Side-chain replacements in a nanobody against a ribonuclease P protein

Target, the ribonuclease P protein component from Flavobacteriia: MSDTRFPREERLKLRNRIAHLFETGRRFSEGPVQVLWCLSSWPMERSAQVLVGAPKRRFKHAVDRNRFKRLLREAYRLERQDRLASCPPILLGFLYQGAPHMDLATLRSHVAAALDRVSAEAQKASAKS

Starting nanobody (VHH): QVQLVESGGGLVQAGGSLRLSCAASGITGPTFGMGWYRQAPGKERELVAGILVLDDKTYYADSVKGRFTISRDNAKNTVYLQMNSLKPEDTAVYYCAALISDESPGGYWGQGTQVTVSS

Predicted starting complex, target first:
Amino acid sequence: MSDTRFPREERLKLRNRIAHLFETGRRFSEGPVQVLWCLSSWPMERSAQVLVGAPKRRFKHAVDRNRFKRLLREAYRLERQDRLASCPPILLGFLYQGAPHMDLATLRSHVAAALDRVSAEAQKASAKS
Amino acid sequence: QVQLVESGGGLVQAGGSLRLSCAASGITGPTFGMGWYRQAPGKERELVAGILVLDDKTYYADSVKGRFTISRDNAKNTVYLQMNSLKPEDTAVYYCAALISDESPGGYWGQGTQVTVSS
């Protein structure tokens, strides 16, 4: 099936990320956004690698899911810089579970709150190691 | 209580096929991902196949690529592993894993189903 979409080295990195999420992932809700995160166990060029989702159960048409994925990525891009400045490297996921109509400004405020919480918790988790 | 129940294991000759199913119950929120691990006697558990709902990407271990297919029934919180061209080295206990939206660290694991491939 479609697992040949990535070079072999990138598929191995994805395997490690999936396994790490199953073993150490932490989760919480921030309004309509479900948040998943874990500390990275590998070197990264950025403070976070980000995955976004809009579940097929809630959004049956691909165009709608892709629109919310783009909105989540944009909200993250606009809110991340100062909030993740002191954050240790993380893998971060956002799953949108809210109403079909959500403007960017409102989504940004939820993403900002989520990032503040993740950064604080990640710093605590990293300091204990 | 979240429960993961695997089914479809059994004894099969090399070259044969099996289809594993994992039904998740007791879930009150979205599932972030589901996958299959396996553990042969005396070996460490390894991820065989996984799917993350967040990005819809599938993942396979190199040893099963081209032979195994993970799939998911979104309506039923059920994940499947179609295993074709089975080899004796695929013999293991296969475990379903799910990462569910609650505040518990880590994911949930099933009890496992035995797959035995005879030569």

The site combined a helical stretch of the target, carrying I18, L21 and F22, with strands bearing R27, Q34, L36, L51 and L95. The nanobody's CDR3 ran along target residues G25 to F28, its CDR2 met the helix and the strand residues around L51, and its CDR1 lay near L95. Both chains are numbered sequentially, with no antibody numbering scheme. All structures and outcomes here were computed, and no affinity was measured.

1. S104G, in CDR3, was predicted to be tolerated, with no real change in standing. Glycine kept the backbone hydrogen bond to target R27, which needs no side chain, although binder E103 lost its salt bridge to target R117. The starting design remained the running best.

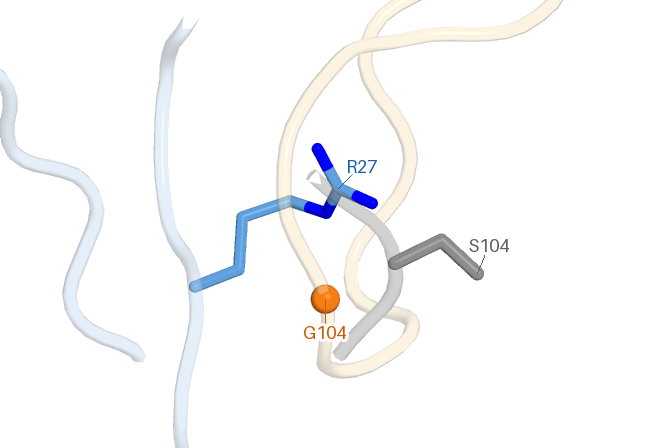
S104G beside target R27, with the old side chain in gray, the new one in orange and target residues in blue. These views use one predicted model apiece and draw its polar contacts as dashes; the text counts only contacts that most of the models share.

2. G107A, also in CDR3, improved the modelled interface. Alanine preserved the backbone-to-backbone hydrogen bond with target F22 and added packing against that residue, so its methyl group probably filled a small hydrophobic gap. Elsewhere, binder D62 gained a salt bridge to target R11, while binder P30 left target Q34. This mutant became the running best.

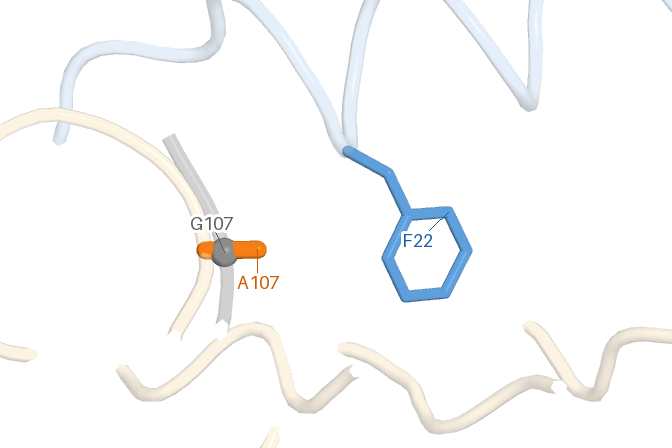
G107A and target F22.

3. G33N, in CDR1, was predicted to be severely damaging. The glycine had only grazed target F22, and with asparagine the model could not place the nanobody with confidence. A likely reading is that this position had little room for a side chain. The replacement was dropped.

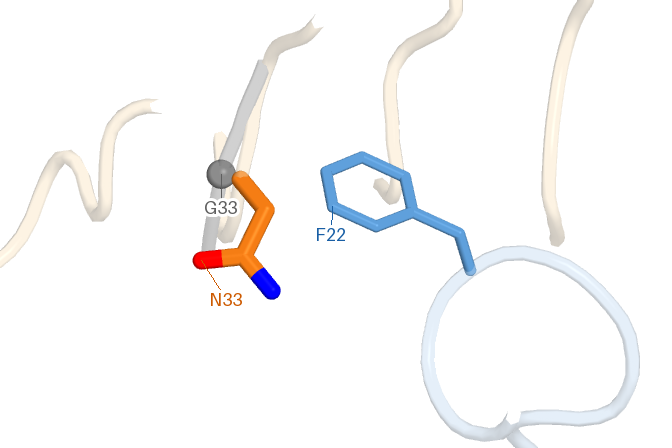
G33N near target F22, with the mutant laid onto the earlier design's pose.

4. P30A and M34N in CDR1, together with P105E in CDR3, had a positive predicted effect. Proline 105 had hardly reached target R27, whereas glutamate lay against target T24 and R26, a plausible home for an acidic group. Alanine 30 gave up most of the proline's contact with target L95 and Q97, position 34 stayed at the fringe of target F22, and binder F32 lost contact with target V35. No single replacement could be credited, and all three entered the running best.

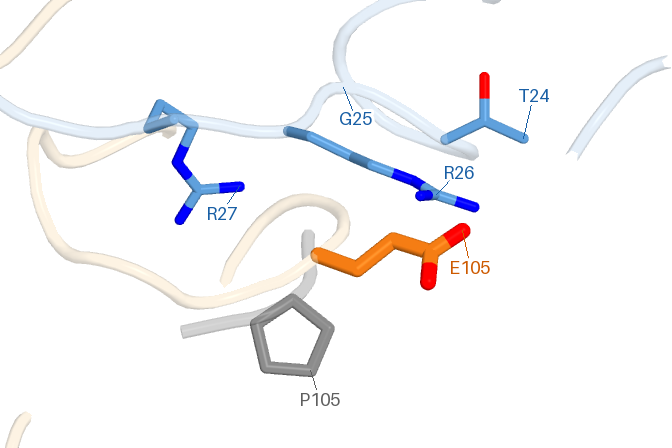
P105E with target T24, G25, R26 and R27.

5. A30L, S104Y and Y108M made the nanobody far less likely to bind, by the model. No reliable pose emerged. Binder A30 and Y108 had been marginal to the interface, while the backbone of S104 had bonded to target R27. A bulky ring at 104 might have disturbed that part of CDR3, but the cause could not be isolated, and the mutant was set aside.

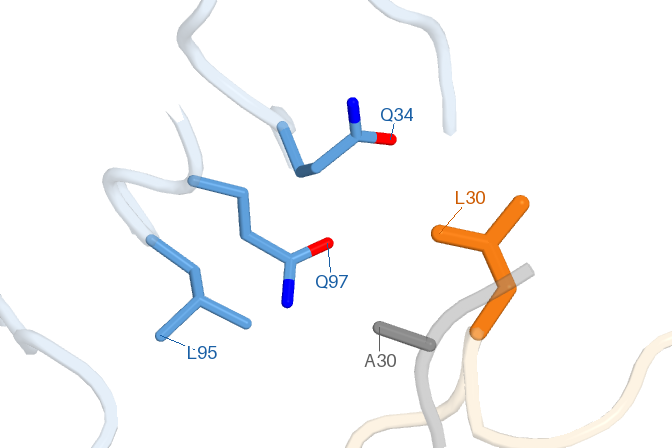
A30L near target Q34, L95 and Q97, with the mutant superimposed on the earlier design's pose.

6. With L52H, L99A and I100L, the predicted effect was strongly negative, and the complex had no dependable arrangement. Binder L52 had rested on target R17, I18 and L21, and binder L99 on target L21, F22, R27 and L36. Making one leucine polar and shortening the other probably weakened the hydrophobic centre of the interface. The change at 100, whose backbone had bonded to target R27, may also have contributed. None was kept.

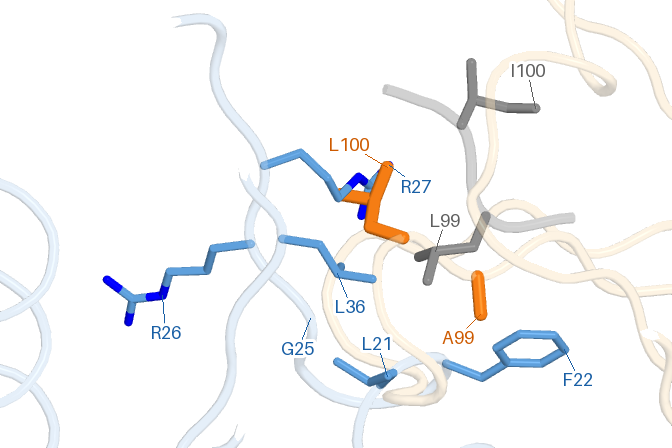
L99A and I100L with target L21, F22, G25, R26, R27 and L36, overlaid on the earlier design's pose.

7. G50D, T58V and G106L were predicted to be highly damaging as a set, leaving the binding pose uncertain. In CDR2, G50 had skimmed target I18, and T58 had skimmed target F6 and L14. In CDR3, G106 had formed backbone hydrogen bonds with target G25 and R27. Either lost glycine could have introduced crowding, and the running best stayed as it was.

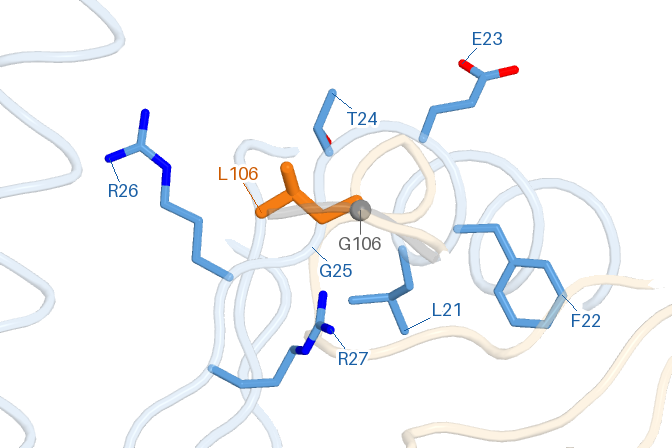
G106L beside target residues L21 to R27, with the mutant placed on the earlier design's pose.

8. With G106E alone, the modelled interface deteriorated. The backbone bond to target R27 survived, but the one to target G25 disappeared. Binder Y37, L54 and E105 also lost their respective contacts with target F22, V52 and T24, and new contacts from binder A30, F32 and D55 did not compensate. Glycine probably allowed a close backbone approach that larger residues hindered, so it was retained.

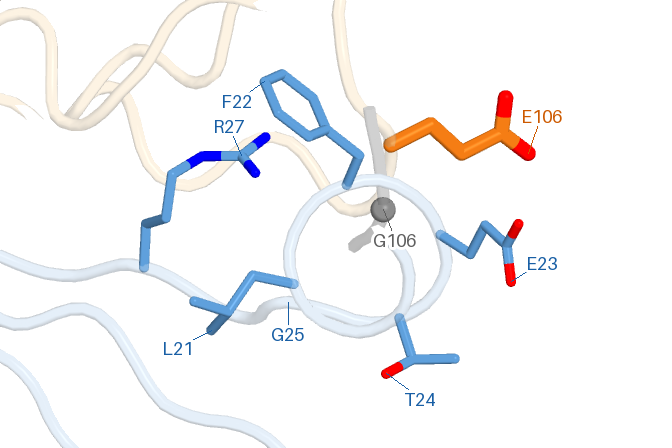
G106E with target L21, F22, E23, T24, G25 and R27.

9. K57F, L99Y and S104W left the design much less likely to bind, by the model, which found no convincing pose. Binder K57 had touched target F6, L99 had sat among target L21, F22, R27 and L36, and S104 had bonded to target R27. Large aromatic rings may have overfilled these spaces, though the responsible replacement remained unknown. All were discarded.

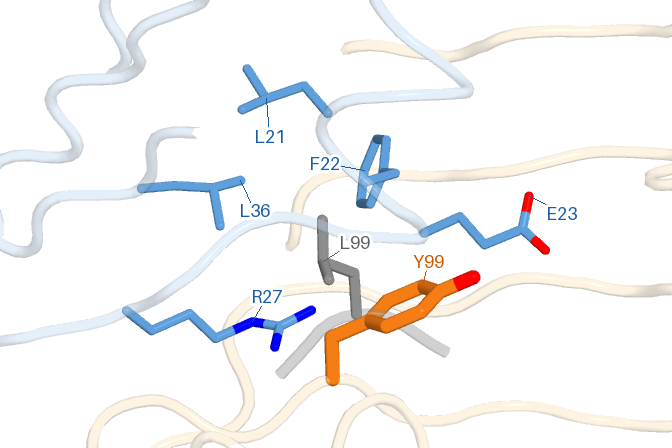
L99Y with target L21, F22, E23, R27 and L36.

10. G33A had a large negative predicted effect. Alanine packed against target F22, which glycine had scarcely reached, but binder L52, L54 and E105 lost their respective contacts with target L21, V52 and T24. Taken with G33N, this suggested that even a methyl group here disturbed the surrounding fit. One added contact can cost others, and glycine stayed.

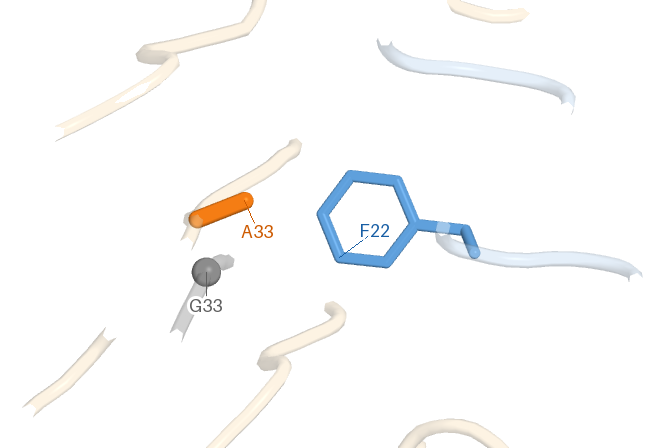
G33A and target F22.

11. N34S was predicted to be tolerated, leaving the design about level with the running best. Serine, like asparagine, made only glancing contact with target F22, so the choice between these small polar residues seemed to matter little. Asparagine was kept.

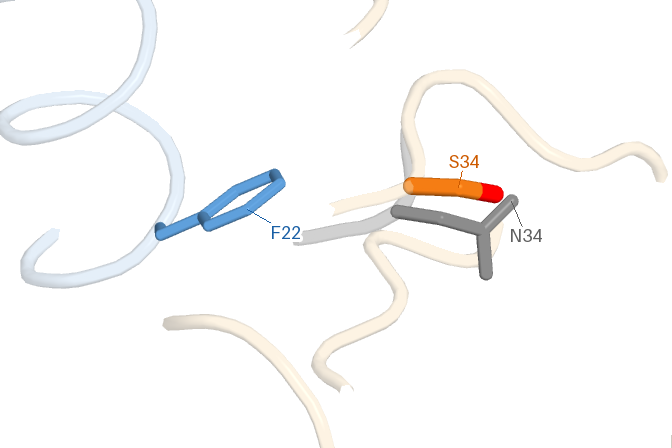
N34S near target F22.

12. Under L54Q, Y59R and E105K, the modelled interface deteriorated sharply. Glutamine 54 kept contact with target L51 and V52 and reached G53, but lost G93 and L95. Arginine 59 traded the tyrosine's packing on target R11, L14 and R15 for contact with I18. Lysine 105 left target T24 and brought a positive charge close to target R26, while binder L99 lost target R27. Reduced hydrophobic packing and charge repulsion were both plausible causes, and the mutant was not carried forward.

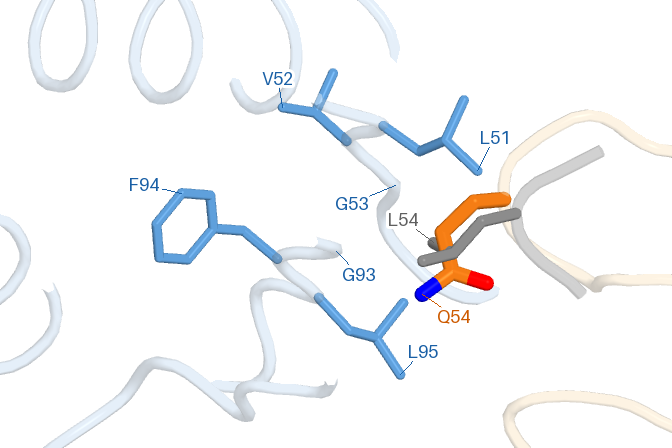
L54Q with target L51, V52, G53, G93, F94 and L95.

13. E105F was predicted to be very damaging on its own. Glutamate had lain against target T24 and R26, whereas phenylalanine yielded no trustworthy pose. A bulky nonpolar ring probably suited this polar, positively charged edge poorly. Glutamate remained in the running best.

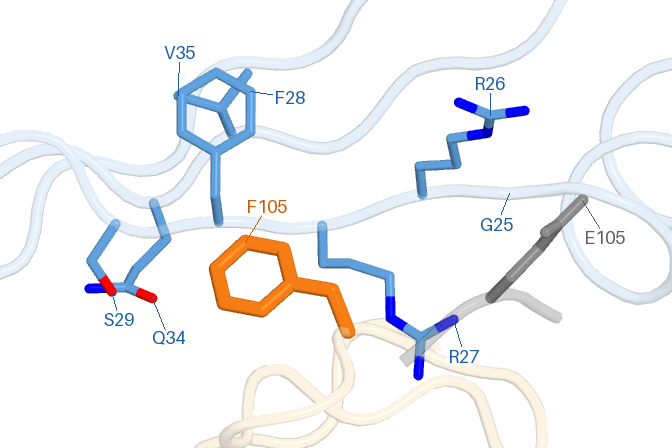
E105F near target G25 to S29, Q34 and V35, with the mutant laid over the earlier design's pose.

14. S101M, in CDR3, was predicted to be advantageous. Serine had touched and hydrogen-bonded to target Q34. Methionine gave up that bond but spread across target R27, F28, S29 and Q34, and binder E105 gained a salt bridge to target R26. The long, flexible side chain apparently offered more through packing than the hydroxyl had through bonding. This mutant became the running best.

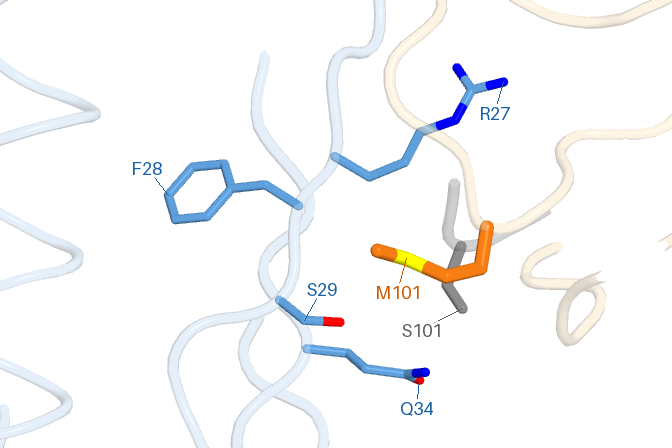
S101M with target R27, F28, S29 and Q34.

15. For L54D, in CDR2, the predicted effect was strongly negative. Leucine had covered target L51, V52, G93 and L95, while aspartate met only target G53 and made a backbone hydrogen bond to target K69. Binder F32 moved from target R27 and Q34 toward G93, and binder L52 lost target R17. A short, charged side chain was probably a poor match for this hydrophobic patch, and leucine was retained.

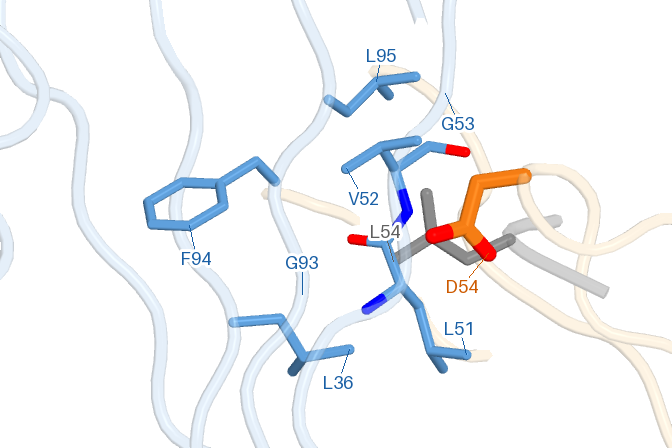
L54D with target L36, L51, V52, G53, G93, F94 and L95.

16. I100E made binding far less likely, by the model. The backbone hydrogen bond to target R27 persisted, but the pose shifted: binder L47 lost target R15, and binder L52 lost target R17 and L21. The residue's own contacts did not explain this. Isoleucine may have helped shape the nanobody's loops, and it was kept.

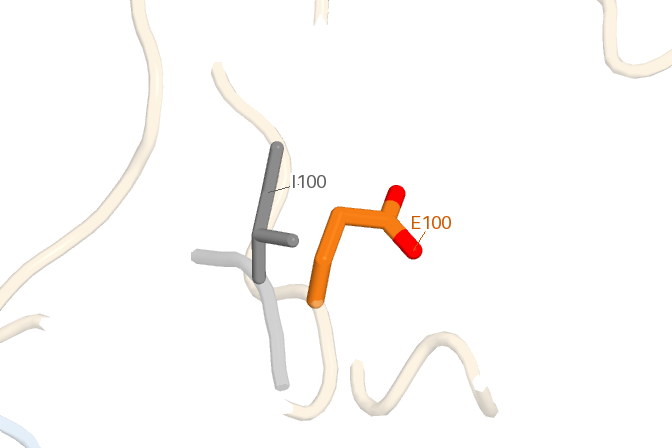
I100E, with no target residue close enough to be drawn.

17. L54T, I100E and E105H together caused the modelled interface to deteriorate greatly. Threonine 54 kept target L51 and V52 and formed a backbone bond with G53, but lost G93 and L95. Histidine 105 still touched target R26, without the salt bridge or the contact with T24. Glutamate 100 kept its backbone bond to target R27, and the losses at binder L47 and L52 seen with I100E alone recurred, despite some new packing elsewhere. Since I100E had been so harmful by itself, the cost of the other replacements was unclear. None was adopted.

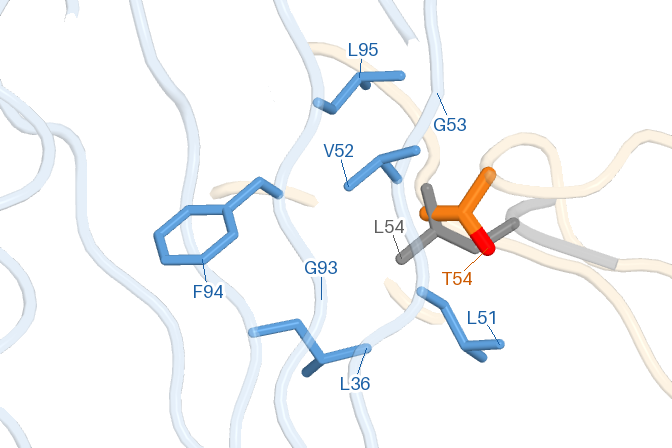
L54T with target L36, L51, V52, G53, G93, F94 and L95.

The best design overall was mutant 14, carrying P30A, M34N, S101M, P105E and G107A. It had a confidently modelled interface and was far more likely to bind than the starting nanobody, by the model.

Final nanobody: QVQLVESGGGLVQAGGSLRLSCAASGITGATFGNGWYRQAPGKERELVAGILVLDDKTYYADSVKGRFTISRDNAKNTVYLQMNSLKPEDTAVYYCAALIMDESEGAYWGQGTQVTVSS

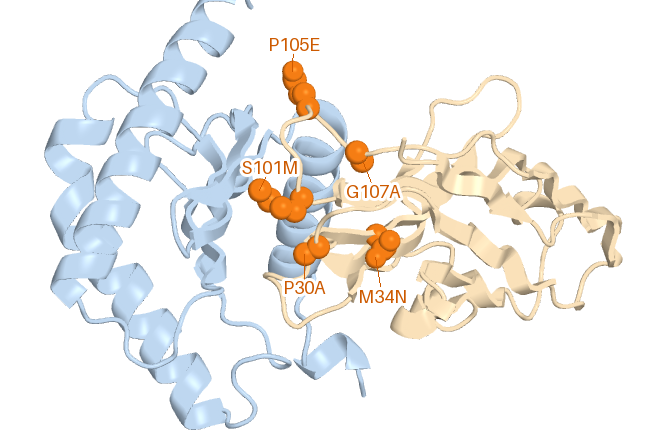
The whole final complex, with the target in pale blue, the nanobody in pale orange and side chains that differ from the start as orange spheres.

Against this target, the predictions favored a hydrophobic centre bordered by complementary charges. Binder F32, L52 and L99 covered target I18, L21, F22, L36 and L95 between them, although their individual importance was not isolated. Leucine at binder position 54 suited the patch around target L51 and L95, and every mutant with a polar residue there fared much worse.

In CDR3, the predictions favored preserving the backbone hydrogen bonds to target F22, G25 and R27, with alanine at 107 against F22 and methionine at 101 across R27 to S29 and Q34. Acidic binder residues matched the target's arginines: D102 with R27, E103 with R117, E105 with R26, D55 with R17 and D62 with R11.

Binder positions 34 and 104 accepted the small residues tested singly. The predictions argued against adding a side chain at G33 or G106, placing glutamate at 100, or putting phenylalanine at 105. Less certainly, because they came only in combinations, they also disfavored a positive charge at 105, large rings at 104, and shrinking or enlarging L99.